# Mutating a helical minibinder against a fungal cupin domain

The surface that the binder covered was a patch of β-strands rich in valine, leucine and aromatic side chains, bordered by a threonine-rich loop and a few charged residues. It belonged to a cupin type-2 domain-containing protein from leotiomyceta.

Target sequence: MPSTIIRNTASASSSSSEAAPSTRKGDGAHFVGDVWIDAVFADAATATTAVSVANVTFTPCARTNWHTHRDGQVLRVLAGSGWIADKGGEPRRVRTGDMVWSPPGTVHWHGADDGAYMTHLAVTLGTSDWHEAVSDEEYAKKG

Starting binder, 63 residues: DDSLLRFVKIMALFSSLLTPEQQDELAEEFYESVDRLGPSTIEEITSVFIDAFMKILDKLAKQ

A model of the two together, with the target as the first chain:
Amino acid sequence: MPSTIIRNTASASSSSSEAAPSTRKGDGAHFVGDVWIDAVFADAATATTAVSVANVTFTPCARTNWHTHRDGQVLRVLAGSGWIADKGGEPRRVRTGDMVWSPPGTVHWHGADDGAYMTHLAVTLGTSDWHEAVSDEEYAKKG
Amino acid sequence: DDSLLRFVKIMALFSSLLTPEQQDELAEEFYESVDRLGPSTIEEITSVFIDAFMKILDKLAKQ
């Protein structure tokens, strides 16, 4: 018997009738390892800031560089497991369902565990300032 | 029109990150801030909404 697609009628809207959105590979200048980005909401200026929303998937061991966002960043972990670390602090594990608030100016990195991928939603407020790659030695501090 | 659609999308997405109690708190903060602002453009209202959301996150981080 052939496979049957049982559509989710609540999500049967425009995405199936438009050009398919494409996953982009993260810029090698901003990430270590393989990182894949799906834009959810195009970068949009407001009166005082700019809003970008994307789903970001990290393969095991992959992570951002150290970076900051002028007006802050919210993460929601959608799948897998990973880590967040503020500069000068210890890495802290994040798991599916966790939400992370990184306030304006907080220099941090985030990425997947070495034994799991991670996908998180990222709501990024304001411009981003990208710093150096997170070395294997720094990443290993997670344990 | 594009600005209104943008505001609706931001409001829906940001609210979805919060519990119902936090959504109520966000709404209260937002409406108080809009009342203080007076007559405003959609872009200004959107910025006030984002500021209210950030205040909720800051409060949660202090717990």

The binder met this surface with its first and third helices. Helix 1 lay across target Phe41, Val51, Val53 and Val123, while helix 3 ran from the target's loop around Thr48 to its Val74 and Trp101.

Nothing was tested at the bench, so every structure and every effect on binding described here was a computed prediction. Each candidate was made from the working design, the best one up to that point, and compared with it.

## Candidate 1: Leu57Lys

Leu57Lys, in helix 3, was predicted to be very harmful. The leucine had rested against target Trp101, and with lysine there the binder could not be placed reliably. The likely cause was the cost of bringing a charge onto a nonpolar patch. The starting sequence remained the working design.

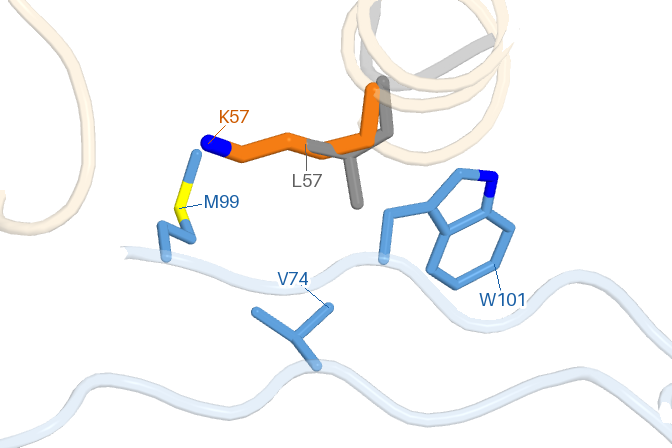
Leu57Lys laid onto the earlier design's pose, with the old side chain in gray, the new one in orange, and target Val74, Met99 and Trp101 in blue. Throughout, dashed lines are the polar contacts of just the one model drawn; only those that persist from model to model count as bonds in the text.

## Candidate 2: Phe14Tyr

The prediction for Phe14Tyr, in helix 1, was strongly harmful, and the mutation was dropped. The phenylalanine had contacted target Val51 and Val123, whereas the tyrosine candidate had no dependable binding arrangement. Tyrosine adds only a hydroxyl, which suggested that this site lacked either room or a hydrogen-bond partner for it.

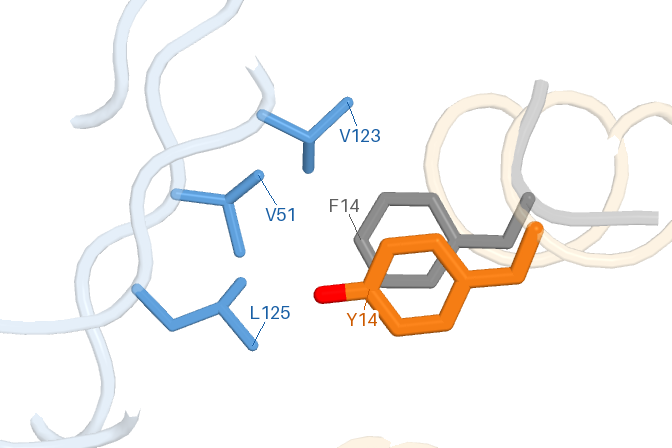
Phe14Tyr beside target Val51, Val123 and Leu125.

## Candidate 3: Lys9Ile

Lys9Ile was predicted to do severe harm and was discarded. This helix 1 lysine had leaned on target Phe41, as its long, flexible hydrocarbon stem allows. With isoleucine, the binder's placement became uncertain. A branched side chain may have fitted poorly, although the original contact hardly explained so large an effect.

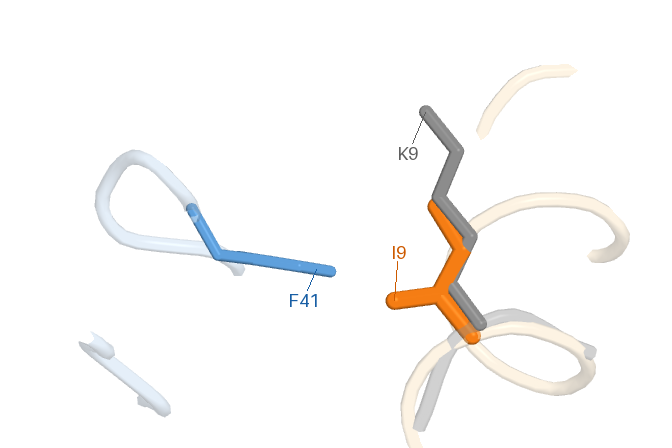
Lys9Ile next to target Phe41.

## Candidate 4: Phe14Glu

Phe14Glu came out as highly harmful in the prediction. The ring that had covered target Val51 and Val123 gave way to a carboxylate, and no trustworthy complex emerged. Together with the tyrosine result, this implied that the site tolerated polar groups badly. Phe14 stayed.

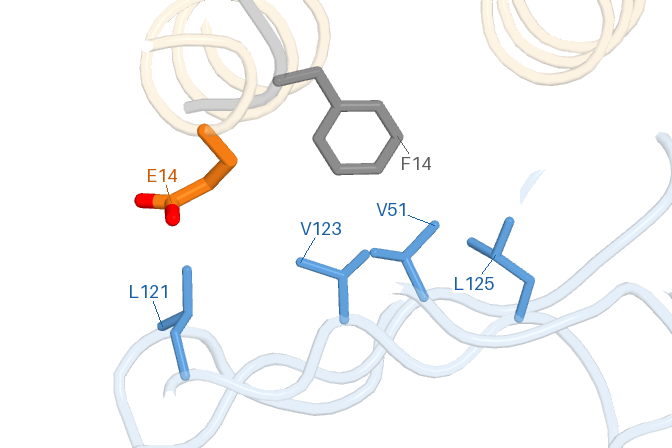
Phe14Glu laid onto the earlier design's pose, among target Val51, Leu121, Val123 and Leu125.

## Candidate 5: Ile10Val

Shortening a helix 1 side chain with Ile10Val was predicted to be harmful. Isoleucine had bridged target Phe41 and Val51, but valine reached only Phe41. Removing a single carbon probably left a gap in the packing, and the mutation was not kept.

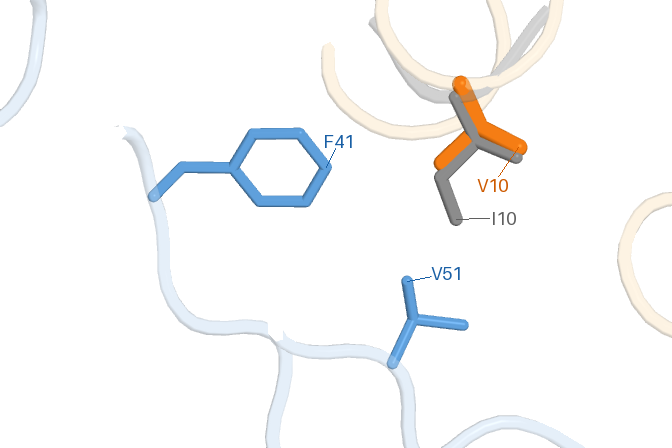
Ile10Val with target Phe41 and Val51.

## Candidate 6: Ile10Leu

Ile10Leu was also predicted to be harmful, so isoleucine remained. Leucine still touched target Phe41 and Val51, yet binder Lys9 lost its contact with the former and binder Phe14 with the latter. The same volume, branched differently, apparently disturbed the neighbouring side chains.

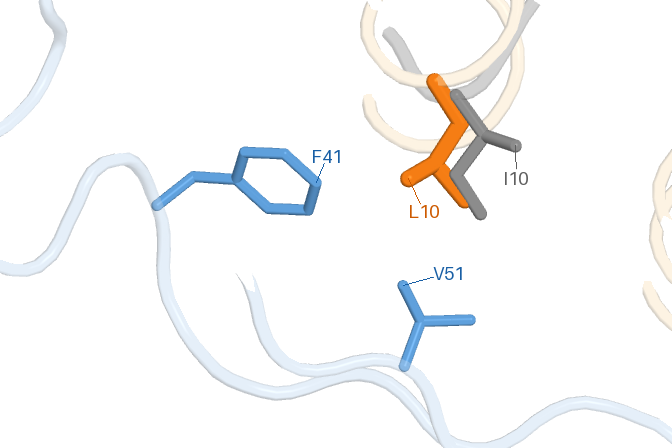
Ile10Leu with target Phe41 and Val51.

## Candidate 7: Glu43Asp

Glu43Asp, in helix 3, was predicted to be helpful and entered the working design. The glutamate had only grazed Thr46 and Ala47 in the target's loop, and the shorter aspartate made no lasting contact with the target. The contacts did not explain the gain.

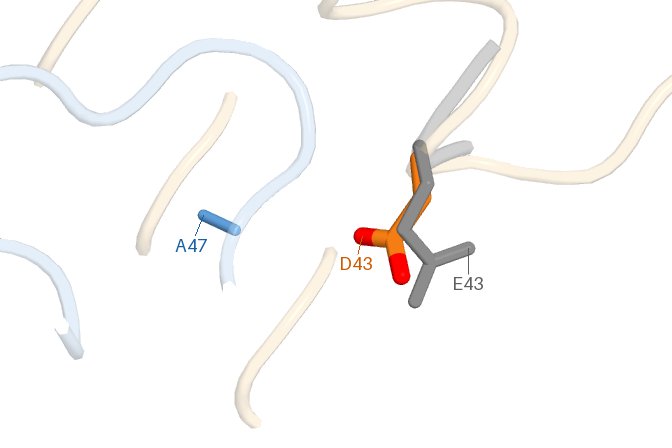
Glu43Asp near target Ala47.

## Candidate 8: Leu13Ala

With Leu13Ala, in helix 1, the predicted effect was very harmful. Leucine had sat against target Val53, which alanine scarcely reached. Binder Leu17 picked up a contact with target Val74, but this seemingly could not make up for the missing nonpolar bulk. Leu13 was retained.

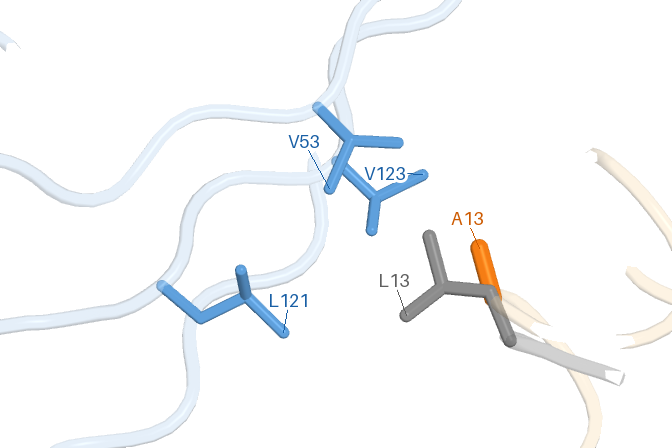
Leu13Ala facing target Val53, Leu121 and Val123.

## Candidate 9: Leu57Met

Leu57Met was computed to be helpful and was carried forward, making the working design Glu43Asp + Leu57Met. Where leucine had touched only Trp101 on the target, methionine also reached Val74 and Met99. Lysine is long and flexible too, so the contrast between the two replacements suggested that extra reach paid off here when the side chain stayed uncharged.

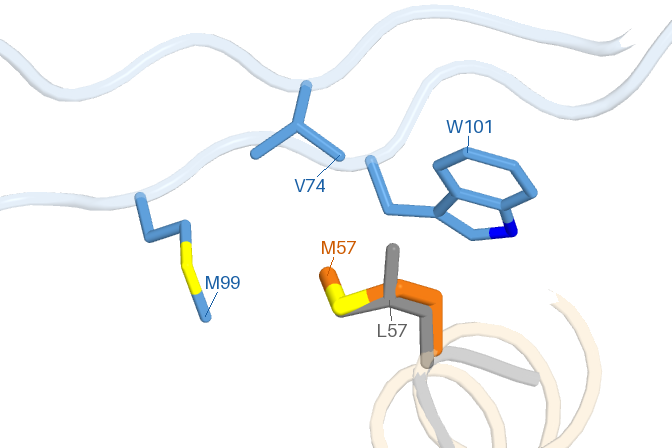
Leu57Met with target Val74, Met99 and Trp101.

## Candidate 10: Leu13Phe

Leu13Phe was predicted to be harmful and was set aside. The ring kept the contact with target Val53 and added target Leu121 and Val123, so touching more residues was no guarantee of improvement. Crowding was a possible reason, though the contacts did not show it. With alanine also disfavored, this position seemed to suit a medium-sized side chain.

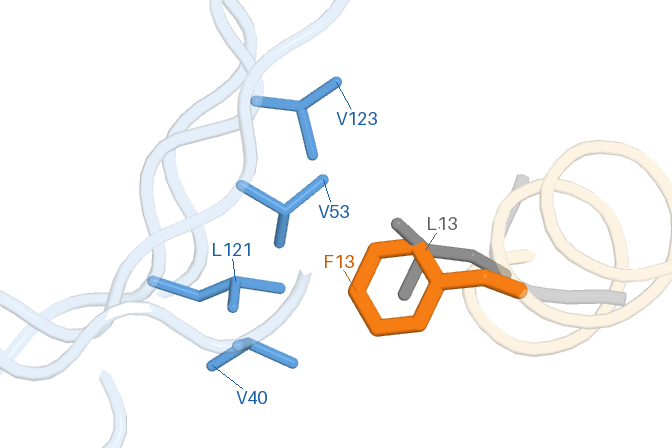
Leu13Phe among target Val40, Val53, Leu121 and Val123.

## Candidate 11: Phe53Ile

In helix 3, Phe53Ile was predicted to be harmless but of no benefit, leaving the working design unchanged. Isoleucine gave up the ring's contact with target Val74, and the surrounding packing shifted. Binder Phe14 traded target Val51 and Leu125 for Val74, and binder Met54 lost target Leu125. Meanwhile, binder Leu13 and Leu17 settled against target Val123 and Arg76, respectively. These gains and losses may have roughly cancelled.

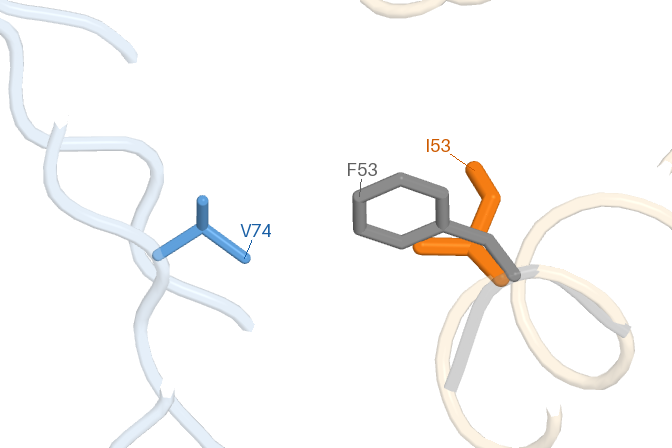
Phe53Ile beside target Val74.

## Candidate 12: Ser47Glu

A helpful effect was predicted for Ser47Glu, in helix 3. In the working design, the serine had merely brushed target Thr48. Glutamate lay along target Thr48 and Thr49 and hydrogen-bonded to both the backbone and the side chain of Thr49, while binder Leu13 gained a contact with target Phe41. The longer side chain probably brought its carboxylate within reach of the loop's hydrogen-bond donors. The working design became Glu43Asp + Ser47Glu + Leu57Met.

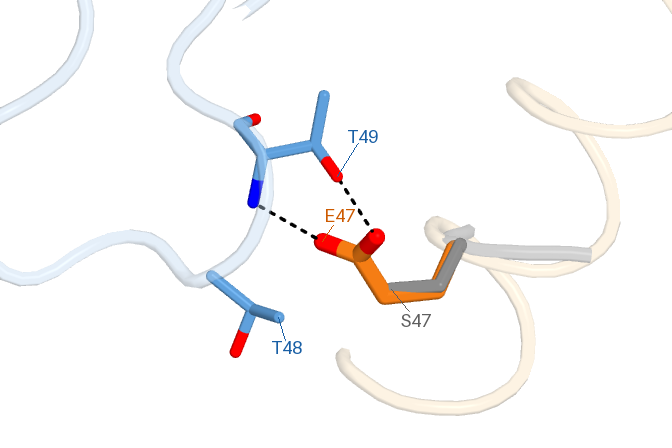
Ser47Glu with target Thr48 and Thr49.

## Candidate 13: Glu47Gly

Removing that side chain with Glu47Gly was predicted to be harmful, and glutamate was kept. Glycine only skimmed target Thr46 and Thr48, and the hydrogen bonds to target Thr49 disappeared. Binder Arg6 also lost its salt bridge to target Asp43 and its hydrogen bond to the Thr49 backbone, resting instead on target Phe41 and Ala44. A new contact between binder Thr46 and target Thr46 did not compensate. This supported the inference that glutamate anchored the loop, although glycine may also have weakened the helix.

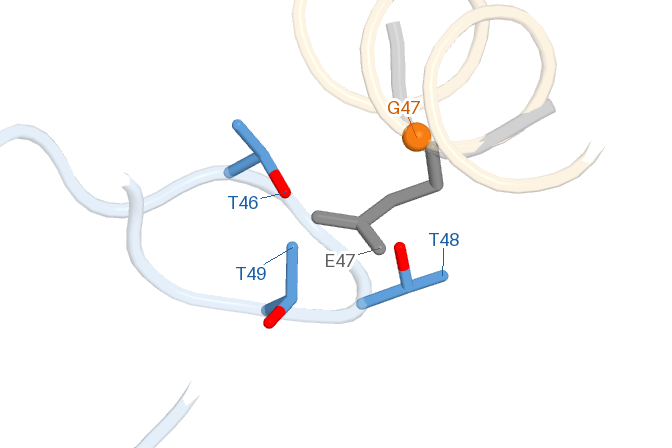
Glu47Gly near target Thr46, Thr48 and Thr49.

## Candidate 14: Lys62Ala

Lys62Ala was predicted to be neutral and was not adopted. At the end of helix 3, neither lysine nor alanine held a contact with the target, which probably accounted for the indifference.

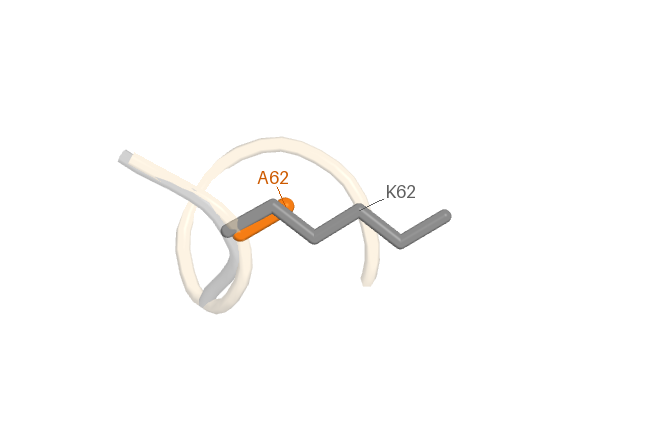
Lys62Ala, with no target residue close enough to be drawn.

## Candidate 15: Ile56Glu

Ile56Glu was modelled as harmless, with no advantage over the working design, which kept its isoleucine. Neither side chain engaged the target. That was probably why a charge was tolerated here, directly beside the helix 3 position where lysine had fared so badly.

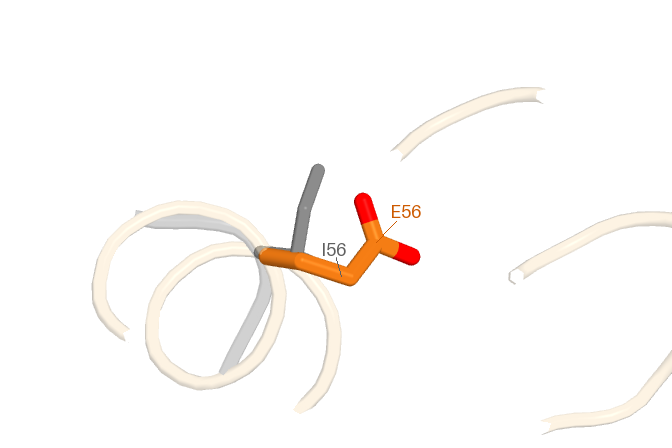
Ile56Glu, with no target residue near enough to appear.

## Candidate 16: Asp51Arg

Reversing a helix 3 charge with Asp51Arg made no appreciable predicted difference, and the mutation was left out. Aspartate had no steady partner, whereas arginine formed a hydrogen bond to target Thr49 and a salt bridge with target Asp71. However, it also approached the positive charge of target Arg70, and binder Glu47 lost its packing against Thr49. These costs plausibly offset the new bonds.

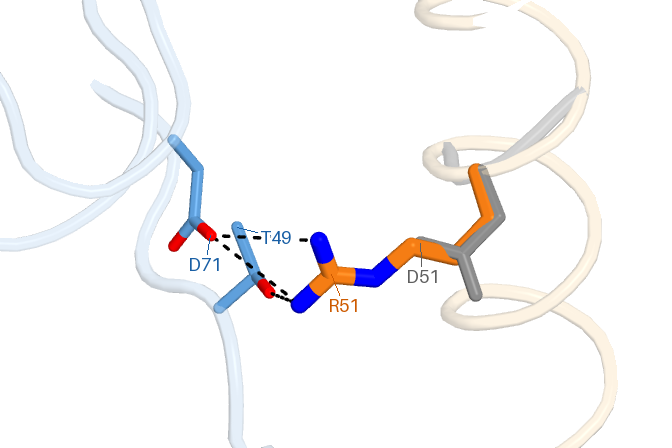
Asp51Arg with target Thr49 and Asp71.

## The final design: Glu43Asp + Ser47Glu + Leu57Met

The best design overall carried three mutations, all in helix 3. Together they were predicted to be very helpful relative to the start, and the interface was modelled with confidence.

Final sequence: DDSLLRFVKIMALFSSLLTPEQQDELAEEFYESVDRLGPSTIDEITEVFIDAFMKIMDKLAKQ

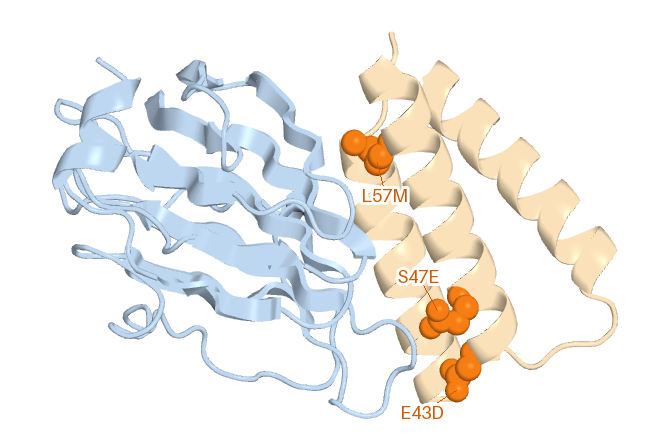
The whole final complex, with the target in pale blue, the binder in pale orange and the side chains of Glu43Asp + Ser47Glu + Leu57Met as orange spheres.

## What this target wanted from a binder

The predictions favored closely fitted nonpolar side chains over the target's strands. On helix 1, that meant Ile10, Leu13 and Phe14 covering target Phe41, Val51, Val53, Val123 and Leu125, with binder Lys9 alongside. On helix 3, it meant a long, uncharged Met57 spanning target Val74, Met99 and Trp101. Binder Ile50 and Met54 added packing but were never varied, and binder position 53 accepted either phenylalanine or isoleucine.

At the loop, the predictions favored binder Glu47, hydrogen-bonded to target Thr49, and aspartate at binder position 43 for reasons that stayed unclear. Other modelled polar links, not directly probed, joined binder Arg6 to target Asp43, the binder's Leu17 backbone to target Arg76, and binder Asp58 to target Trp101.

The changes to avoid in the binder, by these predictions, were polar groups at position 14, lysine at 57, isoleucine at 9, glycine at 47, and altered size or branching at 10 and 13.